The binder covered a patch made mostly of loops on 1,2-phenylacetyl-CoA epoxidase, subunit D. There, hydrophobic side chains lay alongside acidic ones and exposed backbone groups. Every structure and binding outcome described here came from computation, and none was measured.

Target sequence: MPAESELVDALKEVIDPELMVNIVDLGLVYEVTPPTEEGGEAKVSMTLTSPACPAGPQIMQNAKAAVERVEGVGECDVTLTMDPPWSPERMTEDARDQLGIF

Starting minibinder, 91 residues: GLRRVNRREFERMLERQARRQGVVDPEVAAIVIRRAMRVAELYSGLEGPEFELVLPEHELRAMAARLVRKQYEMVLRERRRERERRRRHHQ

Co-folded model of the target and the binder:
Amino acid sequence: MPAESELVDALKEVIDPELMVNIVDLGLVYEVTPPTEEGGEAKVSMTLTSPACPAGPQIMQNAKAAVERVEGVGECDVTLTMDPPWSPERMTEDARDQLGIF
Amino acid sequence: GLRRVNRREFERMLERQARRQGVVDPEVAAIVIRRAMRVAELYSGLEGPEFELVLPEHELRAMAARLVRKQYEMVLRERRRERERRRRHHQ
């Protein structure tokens, strides 16, 4: 069975097309739950930088696909939440440096 | 004092910075400015036509310069990666 860290690493492949930074470094991923058995269901709870983000559906589908490519994952359920709302403080130092904000 | 700039005014600041930083390719400049504006929206918390920033003049200029520089660096990095990917076949 894959560890949580393996799913998080897979999610780093998912890019927000408006910002061109991965969703983990942007702080969009709130919770990752690995499957409890081989080939079981993983769960991802995530947000978007804005409730009106037009790339939202694409980002969520890419997150689902990225997690499902991990060996041992059968299906990934991606849930969007705005609670708590995203804020720039959730970004890693690397993301903030890449984007040019503090 | 503080200066208030709307979306169009800040976009023009970004355009001037792109020119000053040598972003001469119009297609690249358009991408850089669009992305820099998106980051400014995240900073301000206001999007689209409601966008505004209220900062001292020198801070507005510094922000515009920094955003253009970073977004330009990202675009150049992306273009390098695209050339690298196209060079590789069946790998």

On the binder's second helix, Arg35 lay against target Met20, Arg38 formed a salt bridge with Glu18 and a hydrogen bond to Thr49, Val39 touched Leu99 and Ile101, and Leu42 met Leu19 and Trp86. Binder Glu47, in a loop, hydrogen-bonded to target Ser50. On the third helix, Arg66, Leu67 and Lys70 covered the target from Asp97 to Gly100, while Met74 and Glu78 rested on Met20. Each round mutated the template, meaning the best design so far.

Round 1 asked what would happen if V39Y/Q71V was introduced, and predicted binding weakened sharply. Binder Val39 had nestled against target Leu99 and Ile101, whereas Gln71 had only grazed Gln98 and Leu99. The variant could not be placed reliably on the target. Tyrosine may have been too bulky for the valine's space, although its effect was not isolated.

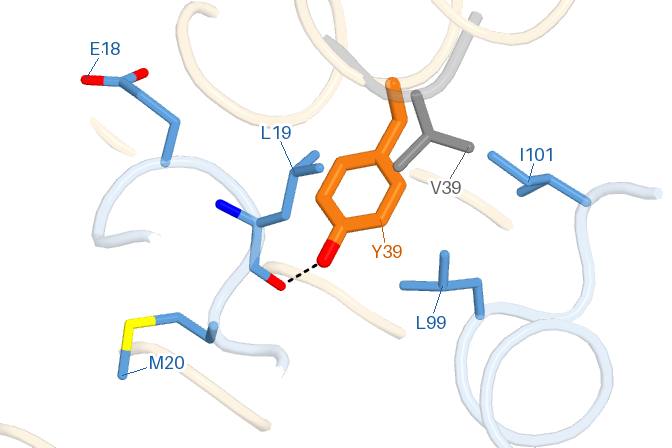
V39Y near target Leu19, Leu99 and Ile101, with the old side chain gray, the new one orange and target residues blue. Throughout, dashed lines are the polar contacts of just the one model drawn; only those that persist from model to model count as bonds in the text.

The verdict on V39F/L42Y in round 2 was much poorer predicted binding. Both mutations put aromatic rings where smaller aliphatic side chains had met the target's Leu19, Trp86, Leu99 and Ile101. No dependable pose emerged, suggesting that hydrophobic character was not enough without the matching shape.

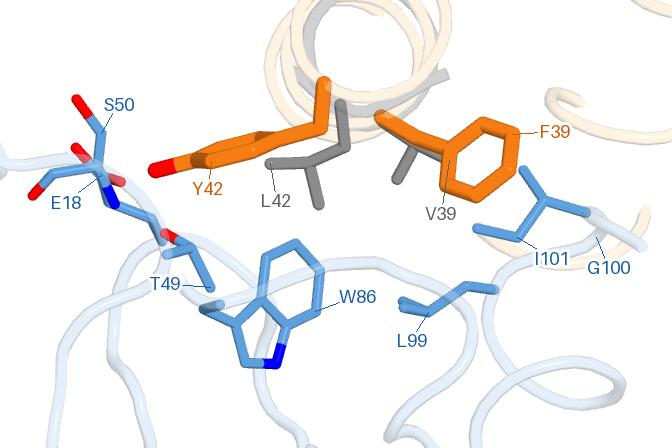
V39F/L42Y overlaid on the template's pose, near target Trp86, Leu99 and Ile101.

Following L42E/E47K/K70I in round 3, the modelled complex showed severely impaired binding. The mutations put a charge at a hydrophobic contact, reversed the charge facing target Ser50, and removed the lysine that had paired with target Asp97. Any of these could explain why the binder's position became uncertain.

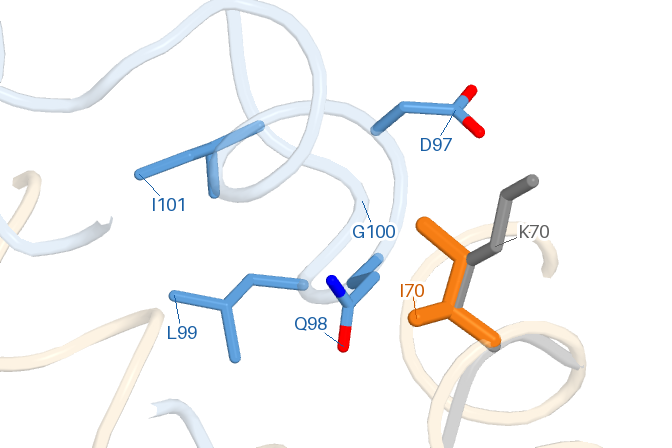
K70I overlaid on the template's pose, beside target Asp97 through Ile101.

In round 4, variant R35N/R38E/K70H had far lower predicted affinity than the template. Binder Arg38 and Lys70 had formed salt bridges with target Glu18 and Asp97. Glutamate would be expected to repel Glu18, and histidine, shorter and mostly neutral, is a poor stand-in for lysine. With no trustworthy pose, this remained an inference.

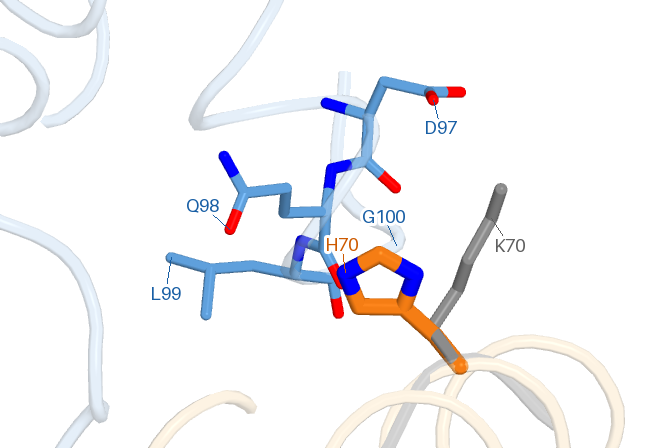
K70H overlaid on the template's pose, beside target Asp97 through Gly100.

When M74Y/E78V was introduced in round 5, computed binding fell steeply. Binder Tyr74 still touched target Met20, but the short Val78 lost its steady contact there. Binder Arg35 gained a hydrogen bond to the Leu19 backbone, while Lys70 lost its bond to the Asp97 backbone and its packing against Gln98. The mutations may therefore have disturbed how the third helix sat.

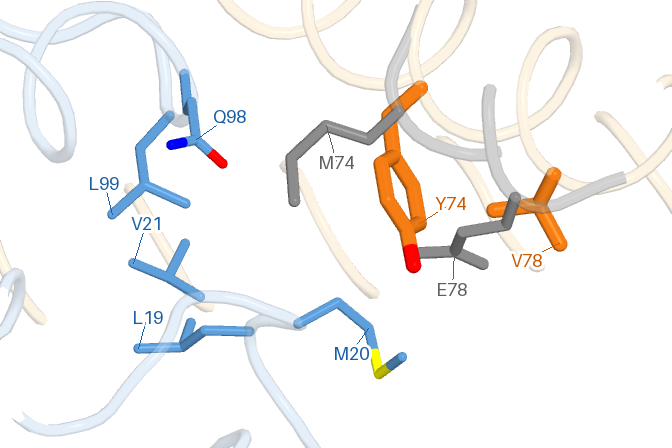
M74Y/E78V near target Leu19, Met20 and Val21.

For E15R/E50D/M74R in round 6, the prediction was better binding. Binder Arg74 kept methionine's contact with target Met20 and added hydrogen bonds to the backbones of Leu19 and Met20. Arginine can do both, having an aliphatic stem and a tip that donates hydrogen bonds. Binder positions 15, in the first helix, and 50, in a loop, made no steady target contact before or after, though indirect effects could not be excluded. All three mutations entered the template.

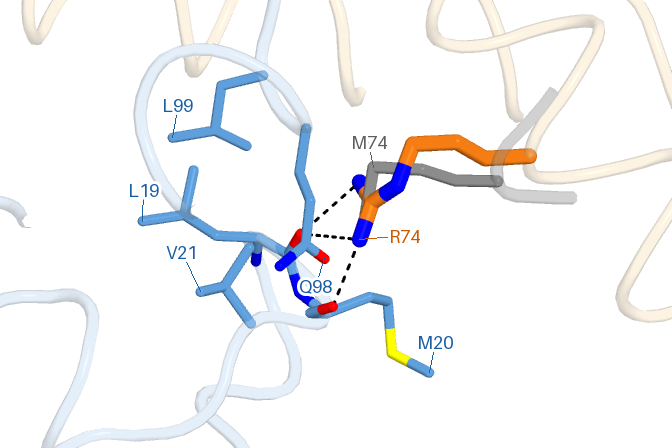
M74R near target Leu19, Met20 and Val21.

After L42K/R74E in round 7, the complex showed greatly weakened predicted binding, and its geometry was unresolved. Lysine brought a charge to where leucine had met target Leu19 and Trp86. Glutamate at binder position 74 could not donate arginine's hydrogen bonds to the target backbone. Either change could have been costly.

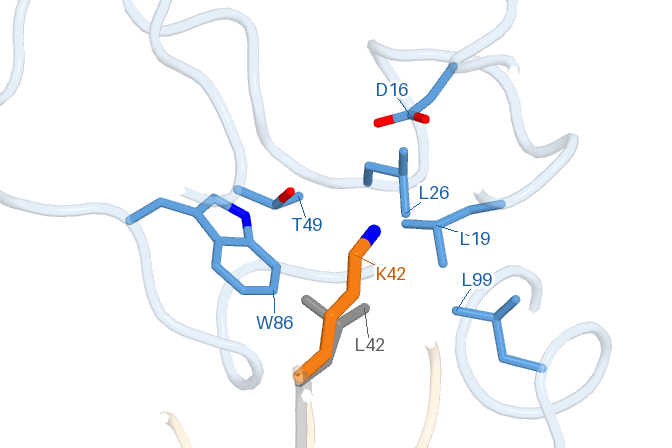
L42K overlaid on the template's pose, near target Leu19, Thr49 and Trp86.

Round 8's variant, R38E/Q71M/E78T, fell far below the template in predicted affinity. Binder Arg38 had engaged target Glu18, Leu19 and Thr49, Gln71 had hydrogen-bonded to the Leu99 backbone, and Glu78 had only brushed Met20. No reliable arrangement was found, plausibly because an acid now faced Glu18 and methionine lacked glutamine's hydrogen-bonding amide.

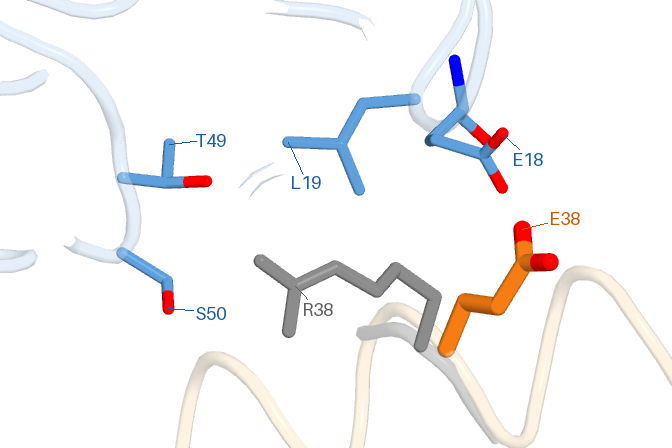
R38E near target Glu18, Leu19, Thr49 and Ser50.

With R35Y/L67V introduced in round 9, predicted binding improved. Binder Tyr35 gave up arginine's contact with target Met20, and Val67 lay against Gly100 as leucine had, so the mutated residues' own contacts did not explain the gain. Elsewhere, binder Tyr43 reached target Ile101, and Glu59 and Met63 reached Phe102. The binder-to-target contacts Arg38–Leu19, Val39–Ile101 and Glu47–Ser50 disappeared. Perhaps the helices had settled differently. Both mutations were carried forward.

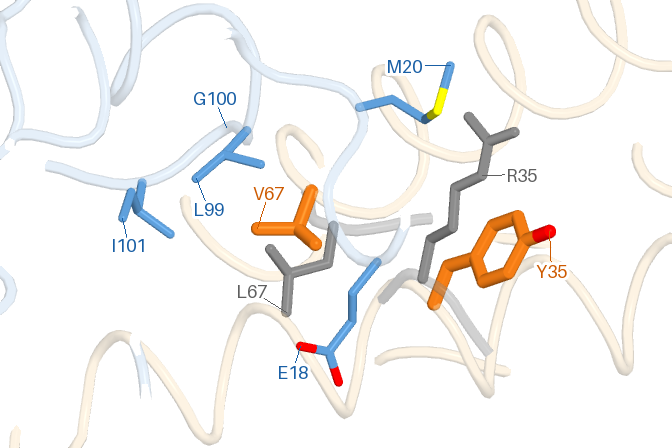
R35Y/L67V near target Glu18, Met20 and Gly100.

The outlook for E59L/Q71A in round 10 was far worse modelled binding. On the third helix, Glu59 had leaned on target Phe102 and Gln71 had lightly touched Gln98 and Leu99. Neither replacement held a steady contact, and binder Arg74 lost a hydrogen bond to the Glu18 backbone. Offering a hydrophobic side chain to phenylalanine had not produced packing.

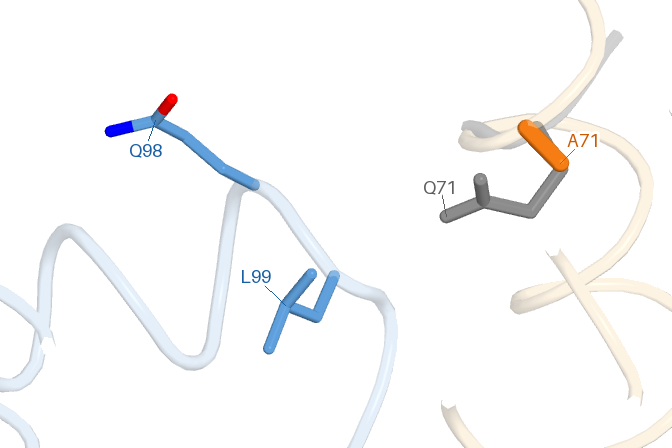
Q71A beside target Gln98 and Leu99.

Following R38E/M63I/R66K in round 11, computed binding was badly impaired. Binder Arg38 had paired with target Glu18, Met63 had contacted Ile101 and Phe102, and Arg66 had covered Gly100. The variant had no convincing pose, like both earlier ones carrying R38E. That pointed to the charge reversal without clearing the other mutations.

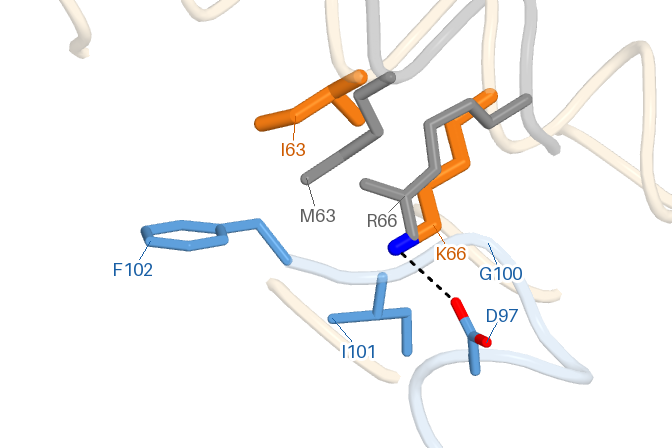
M63I/R66K near target Gly100, Ile101 and Phe102.

Variant L42W/V67Q, in round 12, had much lower expected affinity than the template. Binder Leu42 had fitted among target Leu19, Thr49 and Trp86, where tryptophan probably needed too much room. Glutamine also put a longer, polar side chain where Val67 had met target Gly100. The model was too uncertain to show new contacts.

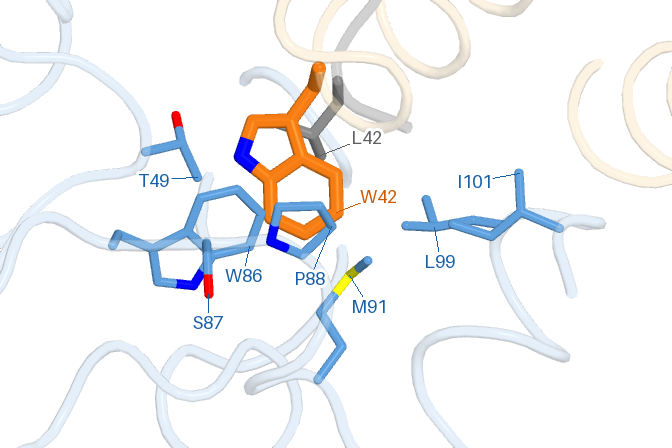
L42W overlaid on the template's pose, near target Thr49, Trp86 and Pro88.

Once L42S/E59F was introduced in round 13, predicted binding dropped heavily. Serine removed most of the nonpolar surface that binder Leu42 had presented to target Leu19 and Trp86. Phe59 might in principle have stacked with target Phe102, but no credible pose supported that idea.

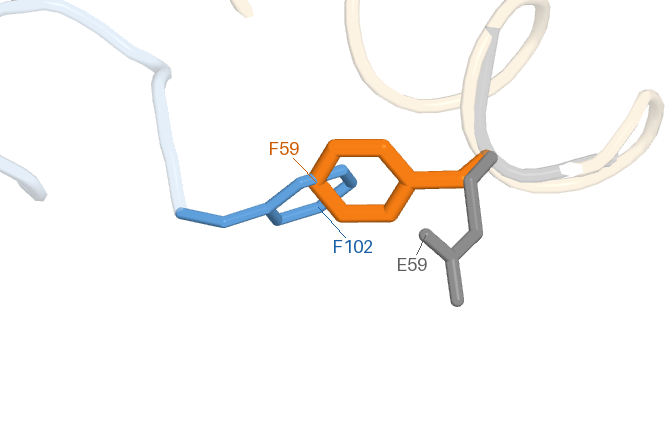
E59F overlaid on the template's pose, beside target Phe102.

As for L42S/V67I in round 14, it was predicted to bind far worse. Binder Ser42 retained target Leu19 but lost Thr49 and Trp86, consistent with a side chain too small and polar for the site. Ile67 still met target Gly100. Binder Glu59 and Met63 left Phe102 as Arg66 reached it, and Glu47 regained its hydrogen bond to Ser50.

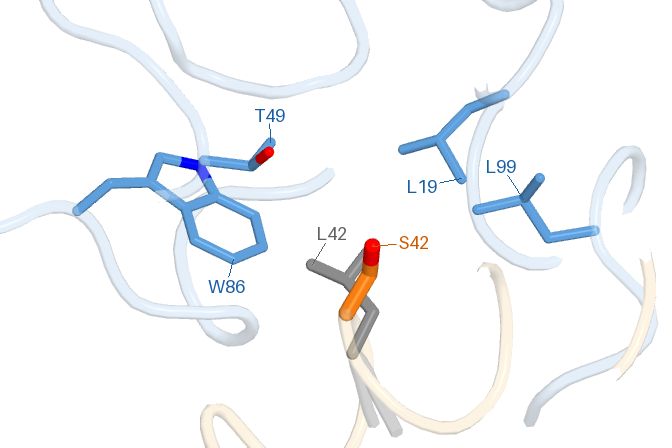
L42S near target Leu19, Thr49, Trp86 and Leu99.

After Y43E/V67L in round 15, the modelled complex bound much more weakly. Binder Tyr43 had rested on target Ile101, whereas Glu43 only skimmed Ile101 and Phe102, probably poor company for a carboxylate. Leu67 made no steady contact, binder Arg66 lost its packing on Gly100, and Glu59 and Met63 lost Phe102. New contacts from binder Tyr35 and Arg38 to the target's Glu18–Met20 loop did not compensate.

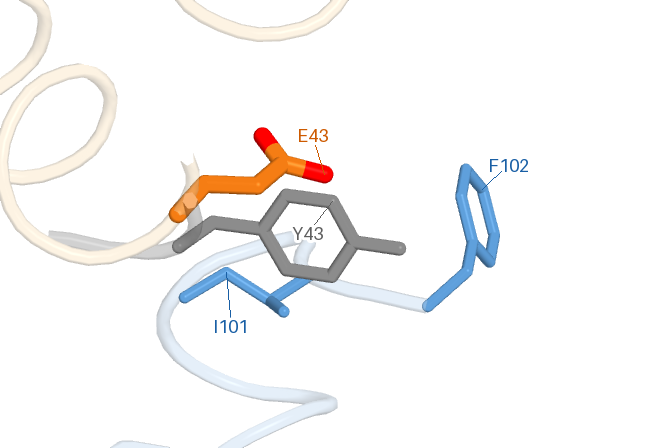
Y43E beside target Ile101 and Phe102.

In round 16, variant L42V/R74M had higher predicted affinity than the template and replaced it. Binder Val42 let go of target Thr49 but, unlike serine, kept both Leu19 and Trp86. The restored Met74 touched Met20 without arginine's backbone hydrogen bond. Binder Tyr35 now lay against Glu18 and Met20, and Glu47 bonded to Ser50, while Glu59 and Met63 left Phe102. Evidently neither Arg74 nor those Phe102 contacts were essential, though the gain could not be assigned to one mutation.

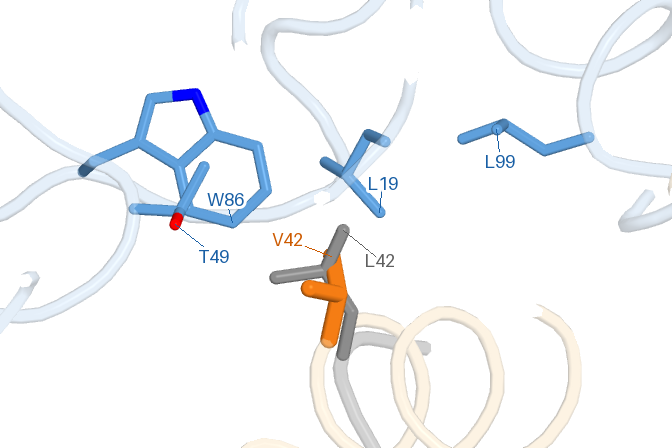
L42V near target Leu19, Thr49, Trp86 and Leu99.

When V39L/V67K was introduced in round 17, expected binding weakened greatly. The two binder valines had sat against target Leu99 and Gly100, and the variant could not be positioned with confidence. Glycine has no side chain and allows a close approach, which longer binder residues may have obstructed.

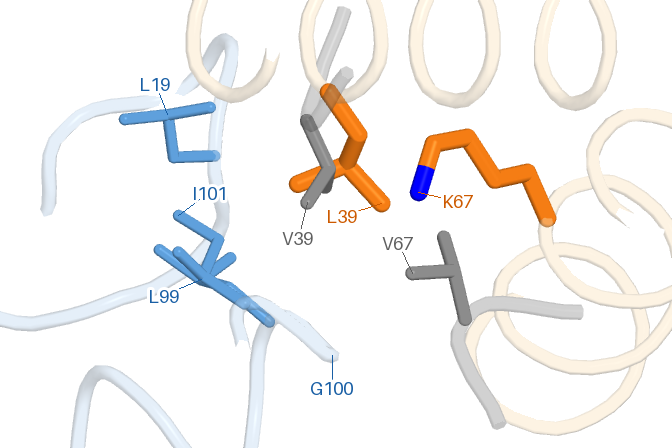
V39L/V67K near target Leu99, Gly100 and Ile101.

The verdict on R38W/E78L in round 18 was far poorer predicted binding, with no dependable pose. Tryptophan could not reproduce the salt bridge from binder Arg38 to target Glu18, and leucine altered a contact with Met20. The result suggested that losing the arginine was costly even without a charge reversal.

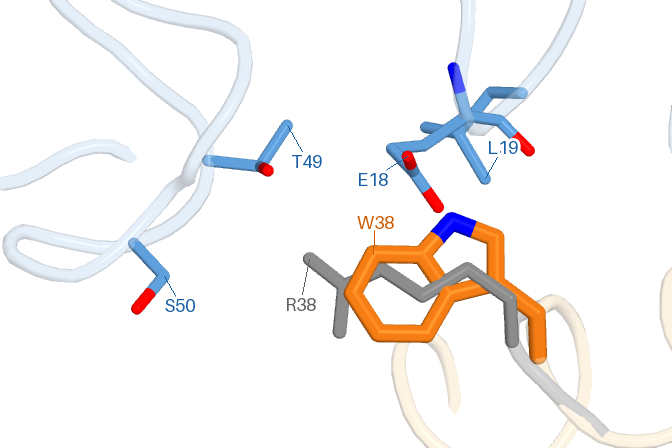
R38W near target Glu18, Leu19, Thr49 and Ser50.

The best design overall came from round 16 and differed from the start by E15R/R35Y/L42V/E50D/L67V. Its interface was modelled confidently, and its predicted binding was far better than the starting design's.

Final sequence: GLRRVNRREFERMLRRQARRQGVVDPEVAAIVIRYAMRVAEVYSGLEGPDFELVLPEHELRAMAARVVRKQYEMVLRERRRERERRRRHHQ

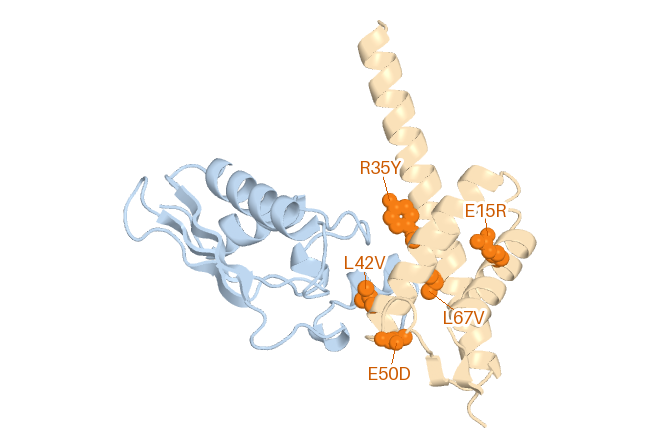
The whole final complex, with the target pale blue, the binder pale orange and side chains that differ from the start as orange spheres.

Because mutations always came in groups, the preferences of single positions remained inferences. The predictions favored a compact hydrophobic centre on the binder, with Val39 against target Leu99, Val42 against Leu19 and Trp86, and Val67 against Gly100. Around it they favored long, positive side chains, with binder Arg38 paired to Glu18 and Lys70 to Asp97. Further packing came from binder Tyr43 on Ile101 and from Tyr35, Met74 and Glu78 on Met20, and position 74 also accepted arginine. Binder Glu47 hydrogen-bonded to Ser50, and Arg66 and Gln71 to the target backbone.

On the binder, the predictions argued against enlarging positions 39 or 67, placing aromatic, charged or small polar residues at 42, putting an acid at 43, and replacing Arg38 or Lys70. Every variant that changed Gln71 or Glu78 also fared poorly. Above all, they favored small aliphatic side chains at the centre, flanked by positive charges matched to the target's acids.